The target is TnpV, a protein from Bacillota, and the sequence used here may cover just one domain of it. The site is a mostly helical surface that mixes charged side chains with aromatic and aliphatic ones.

Target sequence: MENQKLEACYSEHSSTLFFEMLGEDENYQRLKNAKIAAEKALRDTISKEAWKQYLALDEICNELECARYKAMYLAGAADYEKISK

The binder was a 124-residue nanobody, starting from: QVQLQESGGGLVQTGGSLRLSCKASGRDFDEYTFAWSRQAPGKQREFVASIGSILGSTYYSGSVKGRFTVSRDNAKETVYLQMNDLKPEDSAVYYCAALRGSGFWGYIDDYDYWGRGTQVTVSS

Modelled complex:
Amino acid sequence: MENQKLEACYSEHSSTLFFEMLGEDENYQRLKNAKIAAEKALRDTISKEAWKQYLALDEICNELECARYKAMYLAGAADYEKISK
Amino acid sequence: QVQLQESGGGLVQTGGSLRLSCKASGRDFDEYTFAWSRQAPGKQREFVASIGSILGSTYYSGSVKGRFTVSRDNAKETVYLQMNDLKPEDSAVYYCAALRGSGFWGYIDDYDYWGRGTQVTVSS
Repeated sequence: MENQKLEACYSEHSSTLFFEMLGEDENYQRLKNAKIAAEKALRDTISKEAWKQYLALDEICNELECARYKAMYLAGAADYEKISK
Repeated sequence: QVQLQESGGGLVQTGGSLRLSCKASGRDFDEYTFAWSRQAPGKQREFVASIGSILGSTYYSGSVKGRFTVSRDNAKETVYLQMNDLKPEDSAVYYCAALRGSGFWGYIDDYDYWGRGTQVTVSS
């Protein structure tokens, strides 16, 4: 499998298919909604300065998640090659 | 609560450039994540680019990466989308969206506030 083709496929999926799949995943939707509710509760009970520190942390966490998505996608492609032989 | 107004759309030739602006009014501009999305006639709204609140992390859809640049100016409470090397397939109504707090950069359904949009038309 060509790295360039796989990278292009990942780029396409990371803006469309992955979010469609997550939209249909009931457990993911439940956890996402719980995170939103927890964030709102936290914002309502802490200082504005602490809230901005949380926002910065969450921004870094999102970057970590993006890296994890790419790694898992590539691992799945490698596993598929193994299985299809 | 924030209100969003886009501007800067228009008619441009293939290969040309445009810069869109999204003026945000309300409180706490610096706590919002902003995104640009677009919708062509008969198509679903699609994610274009986003920019984070504190660190300014940027994300781009595969279709615009390398050609578009999202930025923000907190002093002017404005978000920008610089669009270079425009193609006919970039023709759409472009919307600015905002989410207070954490959002997943490519999932535009999470965004709570939306502008009215600005039309971009790229001719051959």

All structures and binding effects here were predicted by computation, with no experimental measurements behind them. Numbering runs sequentially along each chain and follows no antibody scheme. Mutations are always in the nanobody, and each mutant was compared with the parent, meaning the best design up to that point.

The first mutant combined Y59R in CDR2 with Y107L in CDR3. Y59 had packed against target C66, and Y107 against target F19 and K32. Predicted binding was about the same, so the parent stayed. R59 formed a salt bridge with target E63, while L107 kept only the contact with F19. The new ion pair may have offset the lost packing.

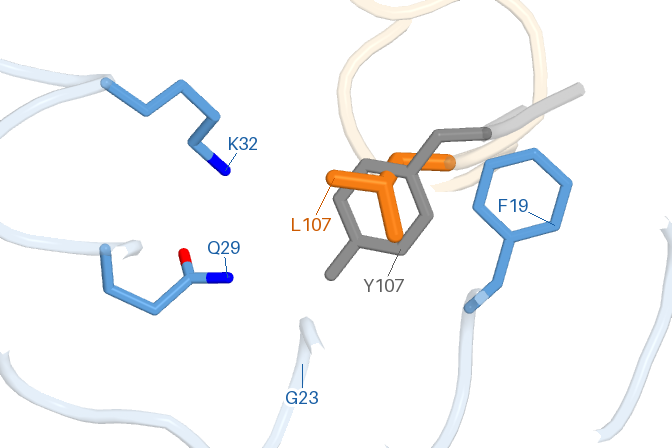
Y107L beside target F19, G23, Q29 and K32, with the old side chain in gray, the new one in orange and target residues in blue. The close-ups each come from a single predicted structure, whose polar contacts are dashed; the text goes by what most predictions agree on, which may be fewer bonds.

R100D and G106L came together in CDR3. R100 had lain against target R43, placing like charges close together, and G106 had only grazed target F19. The modelled interface improved, and this mutant became the parent. D100 formed a salt bridge with R43, as did nanobody E31, and L106 packed against target F19 and C66. Turning repulsion into attraction and filling space beside a hydrophobic patch could both have helped, but their shares cannot be separated.

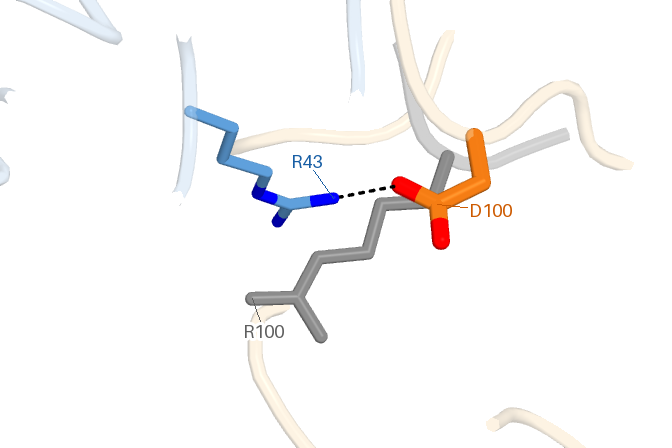
R100D with target R43.

G101W put a large ring at a CDR3 position that had just brushed target E39, W51 and L55. Predicted binding was weaker. W101 packed against target I36, E39, K40, R43 and W51, but nanobody E31 and D100 lost their salt bridges to R43, and S102 lost its backbone hydrogen bond to target K35. The added bulk probably displaced polar interactions worth more than the new packing.

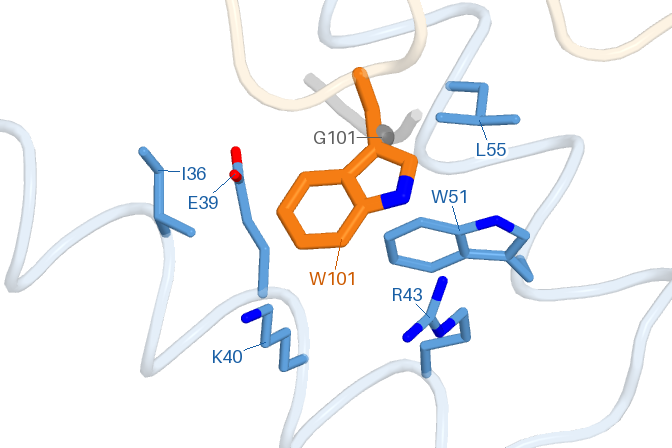
G101W among target I36, E39, K40, R43, W51 and L55.

The next mutant paired E31W in CDR1 with W105K in CDR3. E31 had formed salt bridges with target R43 and K48 and packed against target K52 and L55. W105 had lain on target E59 and N62, with a backbone hydrogen bond to the latter. The modelled interface deteriorated sharply. W31 packed on target K48 and L55, K105 hardly reached the target, and nanobody D28 and D30 lost their salt bridges. Disturbing two parts of the interface at once may explain the size of the drop.

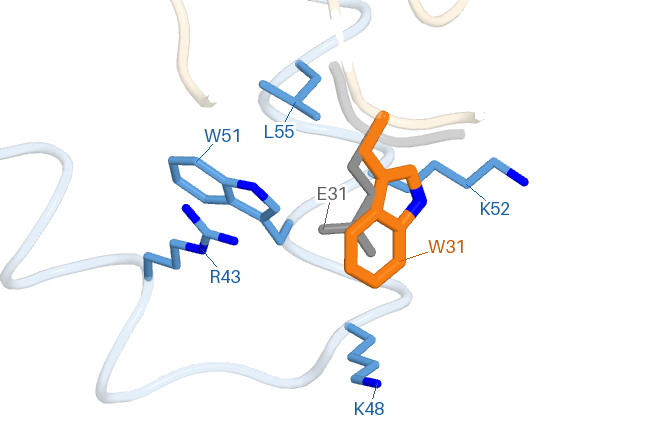
E31W near target R43, K48, W51, K52 and L55.

E31Q, on its own, removed the charge that had paired with target R43 and K48 while keeping the side chain's shape. Predicted binding hardly changed, and the parent was retained. Q31 hydrogen-bonded to target R43 and W51 and still packed against target L55, although nanobody D28 lost its salt bridge to K48. The charge at position 31 therefore looked dispensable.

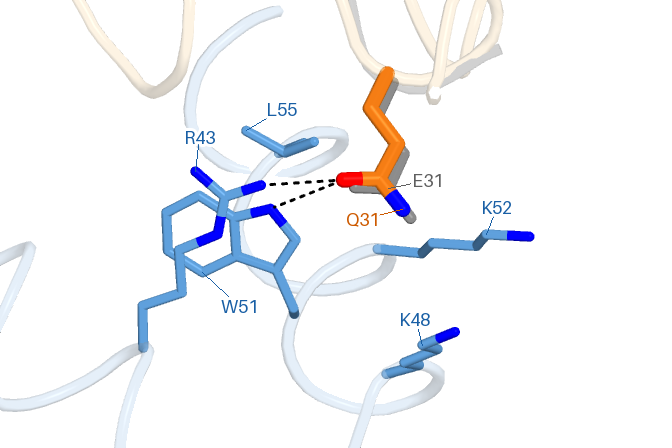
E31Q with target R43, K48, W51, K52 and L55.

W105R replaced only the tryptophan that lay across target E59 and N62. The result was weaker predicted binding. R105 packed against N62 but found no salt bridge, despite the acidic residues nearby, and nanobody S102 and G103 lost hydrogen bonds to target K35, Y54 and D58. The broad indole ring may have seated this stretch of CDR3 in a way that a flexible, basic side chain could not.

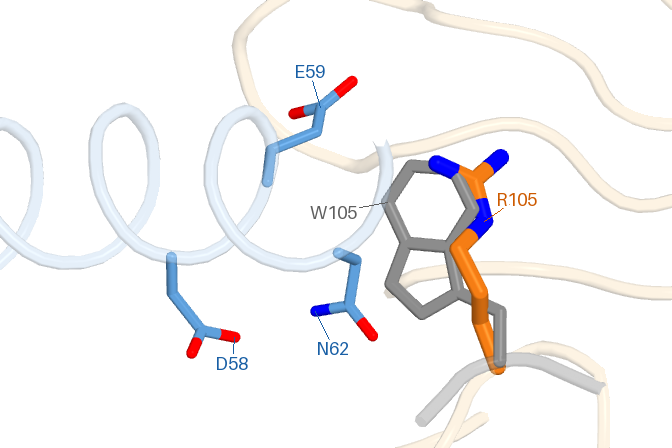
W105R beside target D58, E59 and N62.

D110Y changed a CDR3 aspartate that had hydrogen-bonded to target Y28 and both packed and formed a salt bridge with target K32. The modelled interface held steady, leaving the parent in place. Y110 retained only the packing on K32, while nanobody F104 picked up target C66 and Y107 hydrogen-bonded to target Q29. These gains may have made up for the missing polar contacts.

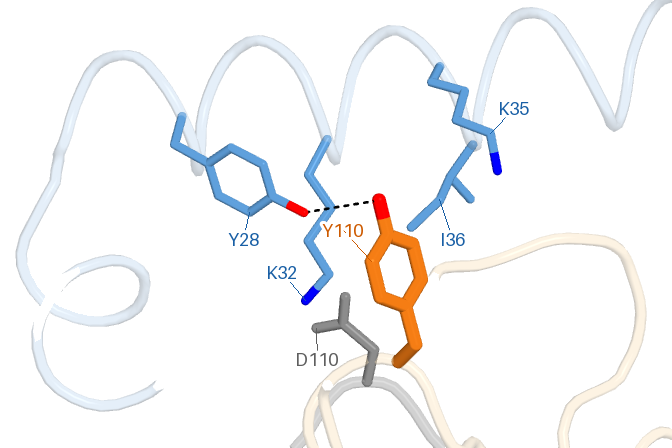
D110Y near target Y28, K32, K35 and I36.

L55Q in CDR2 was combined with G103R in CDR3. Nanobody L55 had packed against target A56, E59 and I60, and the G103 backbone had hydrogen-bonded to target D58 and N62. Predicted binding weakened. Q55 kept its packing and backbone hydrogen bond with E59 but left A56 and I60, while R103 lay against target I36 without glycine's backbone bonds. Either the lost hydrophobic contact or the altered loop could have been responsible.

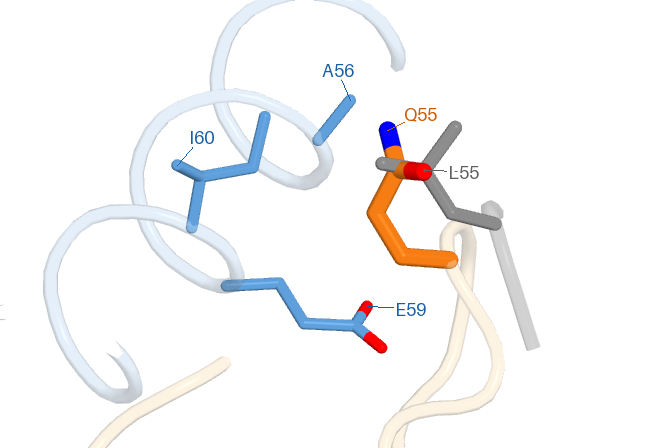
L55Q with target A56, E59 and I60.

S57R lengthened a CDR2 residue that had hydrogen-bonded to target E59 and E63. Predicted binding was stronger, and the mutation was carried forward. R57 kept the backbone hydrogen bond to E59, packed along target E59, I60 and E63, and formed a salt bridge with E63. Arginine probably suited this spot because its long chain could lie on the helix while its tip reached the acid. Elsewhere, the nanobody framework gained contacts with target S11 and S15, and L106 shifted from target F19 to F18.

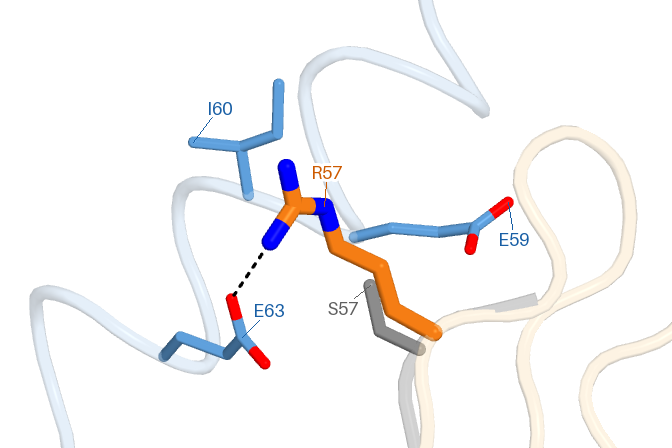
S57R beside target E59, I60 and E63.

E31I put a branched hydrophobic residue in place of the glutamate that paired with target R43 and K48 and packed on K52. There was no appreciable change in predicted binding, and the mutation was not kept. I31 made only glancing contact with the target. As with glutamine, this suggested that the salt bridges at position 31 contributed little overall.

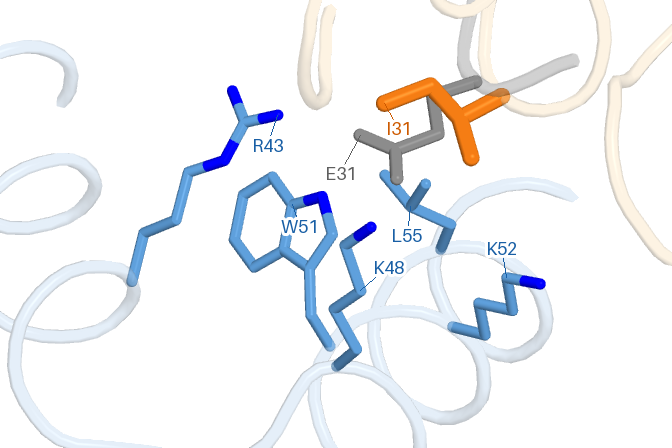
E31I near target R43, K48, W51, K52 and L55.

G103S and D109E were two modest changes in CDR3. The G103 backbone had hydrogen-bonded to target N62, and D109 had packed against target F19. The modelled interface deteriorated. S103 only skimmed target K35, D58 and N62, E109 made no lasting contact, and nanobody R57 came away from target I60. Position 103 may have had little room for a side chain, although the change at 109 could also account for the loss.

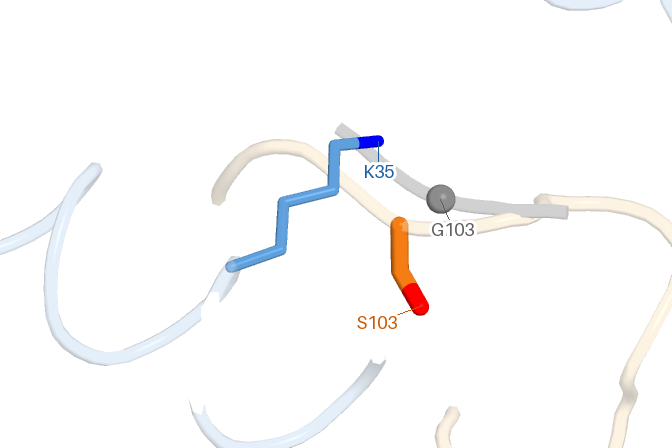
G103S with target K35.

Another mutant joined I54T in CDR2 to F104M in CDR3. I54 had packed against target K52, L55 and A56, and F104 against target F18 and Y69. This pair gave stronger predicted binding and became the new parent. T54 added hydrogen bonds to target K52, including its backbone, while still packing on K52 and A56 and keeping the backbone bond to target E59. M104 held on to F18 and Y69 and also reached target L22. A hydroxyl plausibly suited the polar surroundings of 54, and a flexible chain the hydrophobic patch at 104, but neither mutation was tested alone.

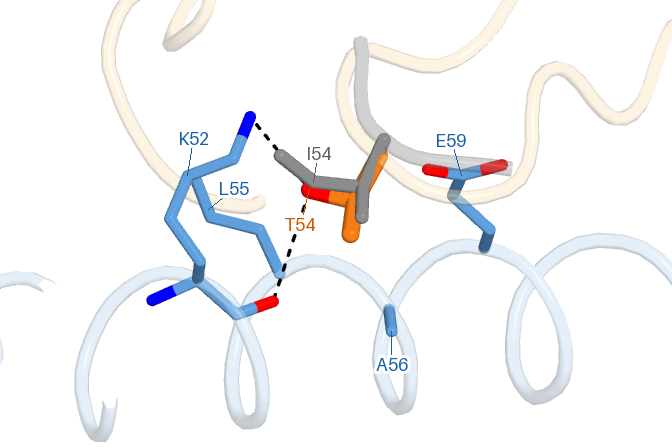
I54T beside target K52, L55, A56 and E59.

G52R introduced a long, charged side chain at a CDR2 glycine that had made only faint contact with target E59. Predicted binding was much weaker. R52 formed a salt bridge with target D58 and packed on E59, but CDR1 contacts rearranged, with nanobody D30 losing its bonds to target K48 and the K52 backbone. The contacts alone did not explain so large a drop. The loop may have needed glycine's small size or backbone freedom.

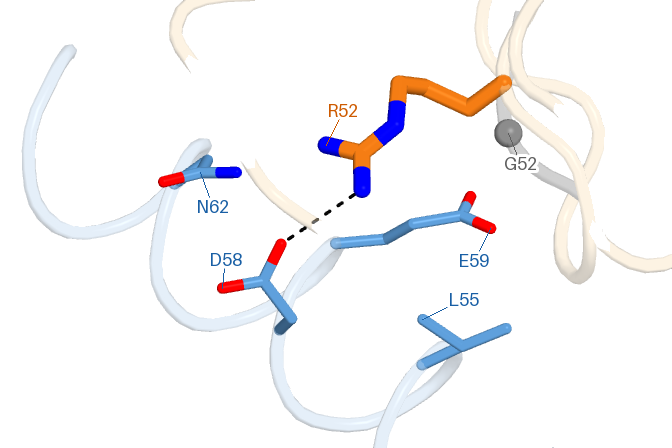
G52R near target L55, D58, E59 and N62.

L55Q was then paired with G103D. The leucine had again covered target A56, E59 and I60, and the glycine backbone had bonded to target D58 and N62. The modelled interface deteriorated severely, and the nanobody could not be placed reliably enough to read new contacts. An aspartate close to target D58 might have been repelled, but that remains a guess, especially with the leucine also gone.

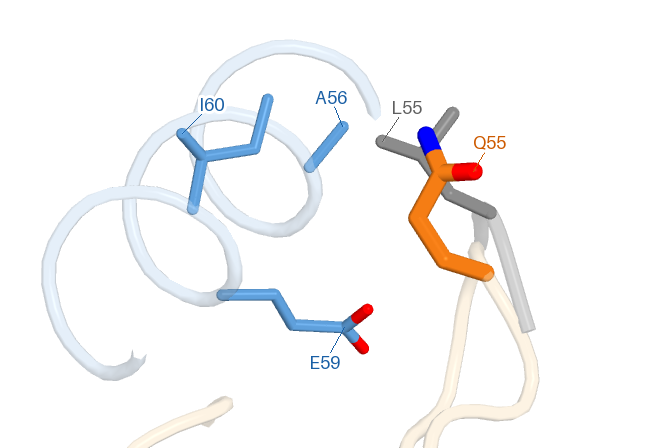
L55Q with target A56, E59 and I60.

D109F placed an aromatic ring where the aspartate had rested against target F19. Binding was predicted to be weaker. F109 also packed on F19, but in CDR1, D30 lost its salt bridge to target K48 and E31 lost its packing on target K48 and W51. The local contact offered no explanation, so the aspartate may have mattered for the shape of CDR3.

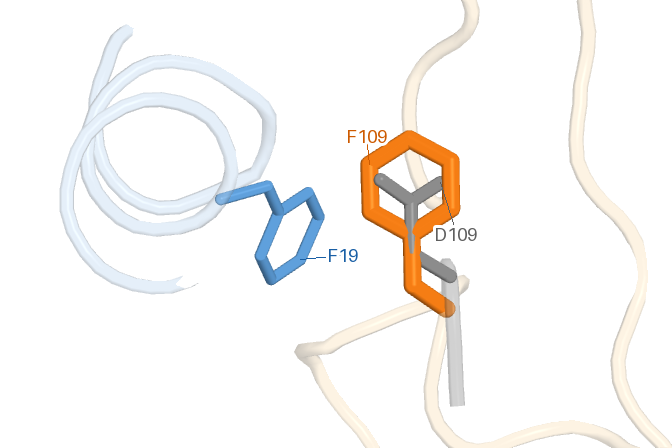
D109F beside target F19.

S53I in CDR2 came with D109N. The S53 backbone had hydrogen-bonded to target K52 and E59, and D109 had packed against target F19. The modelled interface deteriorated relative to the parent. I53 packed on target L55 and kept the bond to E59 but lost the one to K52, while N109 stayed on F19. Nanobody D30 also lost its bonds to target K48 and K52. The bulkier residue at 53 may have shifted the neighboring loops, though D109N could have contributed.

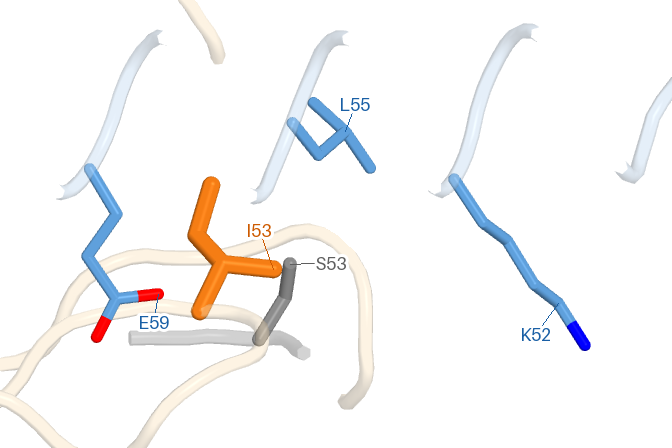
S53I with target K52, L55 and E59.

D30Y in CDR1 was tried with G103R. D30 had made a salt bridge with target K48 and a backbone hydrogen bond to target K52, while G103 had bonded to target D58 and N62. Predicted binding came out far weaker. Y30 had no stable contact, nanobody E31 lost its hold on K48, and R103 again lay against target I36. Loosening CDR1 from the basic patch probably compounded the disturbance in CDR3.

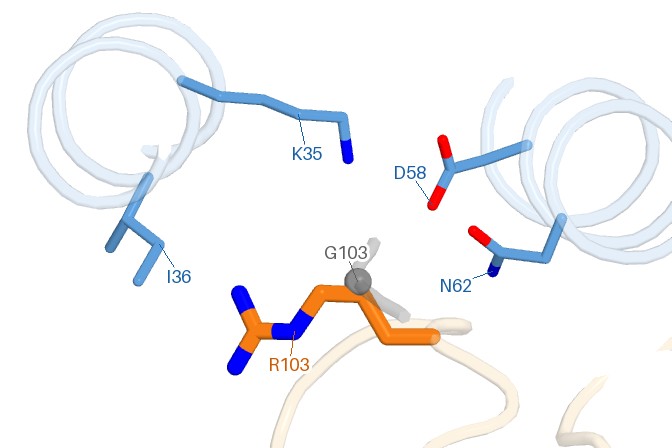
G103R near target K35, I36, D58 and N62.

L106G with D109N returned position 106 to its starting glycine. L106 had packed against target F18, C66 and Y69, and D109 against target F19. The pair weakened predicted binding. G106 merely brushed F19, N109 had no consistent contact, and nanobody framework residues Q44, E46 and F47 lost contacts with target S15 and T16. This was consistent with leucine filling a useful hydrophobic space, although D109N was present too.

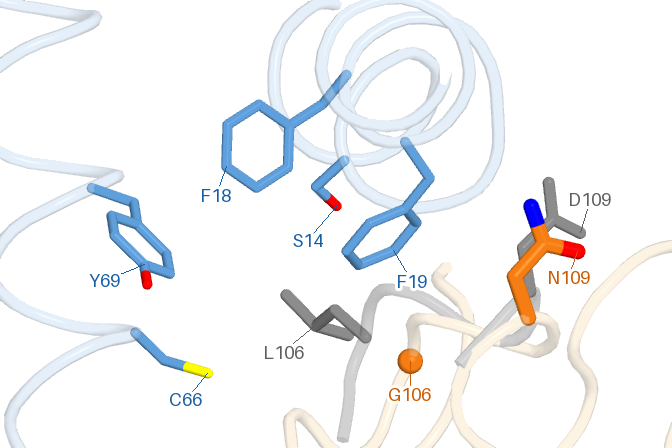
L106G and D109N among target S14, F18, F19, C66 and Y69.

The best design overall was the I54T/F104M mutant, which also carried R100D, G106L and S57R. Its predicted binding was far stronger than that of the starting nanobody, and its interface was modelled with confidence.

Final sequence: QVQLQESGGGLVQTGGSLRLSCKASGRDFDEYTFAWSRQAPGKQREFVASIGSTLGRTYYSGSVKGRFTVSRDNAKETVYLQMNDLKPEDSAVYYCAALDGSGMWLYIDDYDYWGRGTQVTVSS

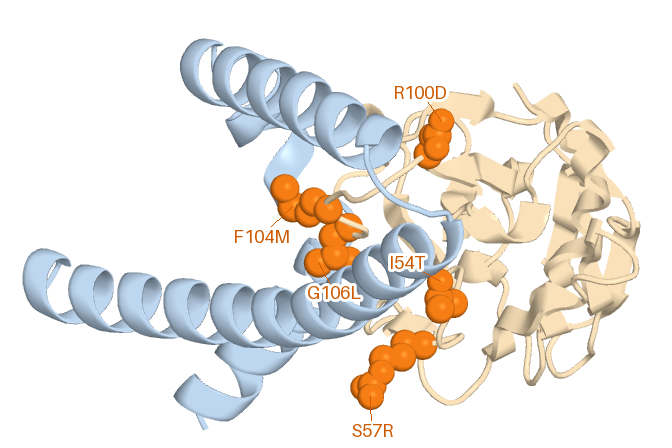
The whole final complex, with the target in pale blue, the nanobody in pale orange and the side chains that differ from the start as orange spheres.

Taken together, the predictions favored a binder that matched each patch of this target. The basic patch of target R43, K48 and K52 was met by nanobody D30, D100 and the hydroxyl of T54, while position 31 tolerated glutamine or isoleucine. Along target A56, E59, I60 and E63, they favored CDR2 backbone hydrogen bonds to E59, a leucine at 55 and an arginine at 57, the clearest gain from a single mutation. The hydrophobic patch of target F18, F19, L22, C66 and Y69 was covered by nanobody M104, L106, Y107 and I108, with W105 lying on target E59 and N62.

The predictions disfavored bulk at nanobody G52 and G101, even when it brought new contacts, and a basic residue in place of W105. Every mutant that changed G103 or D109 also had weaker predicted binding, although only D109F was tested alone. Keeping those residues, and avoiding a positive charge against target R43, was the pattern the models preferred.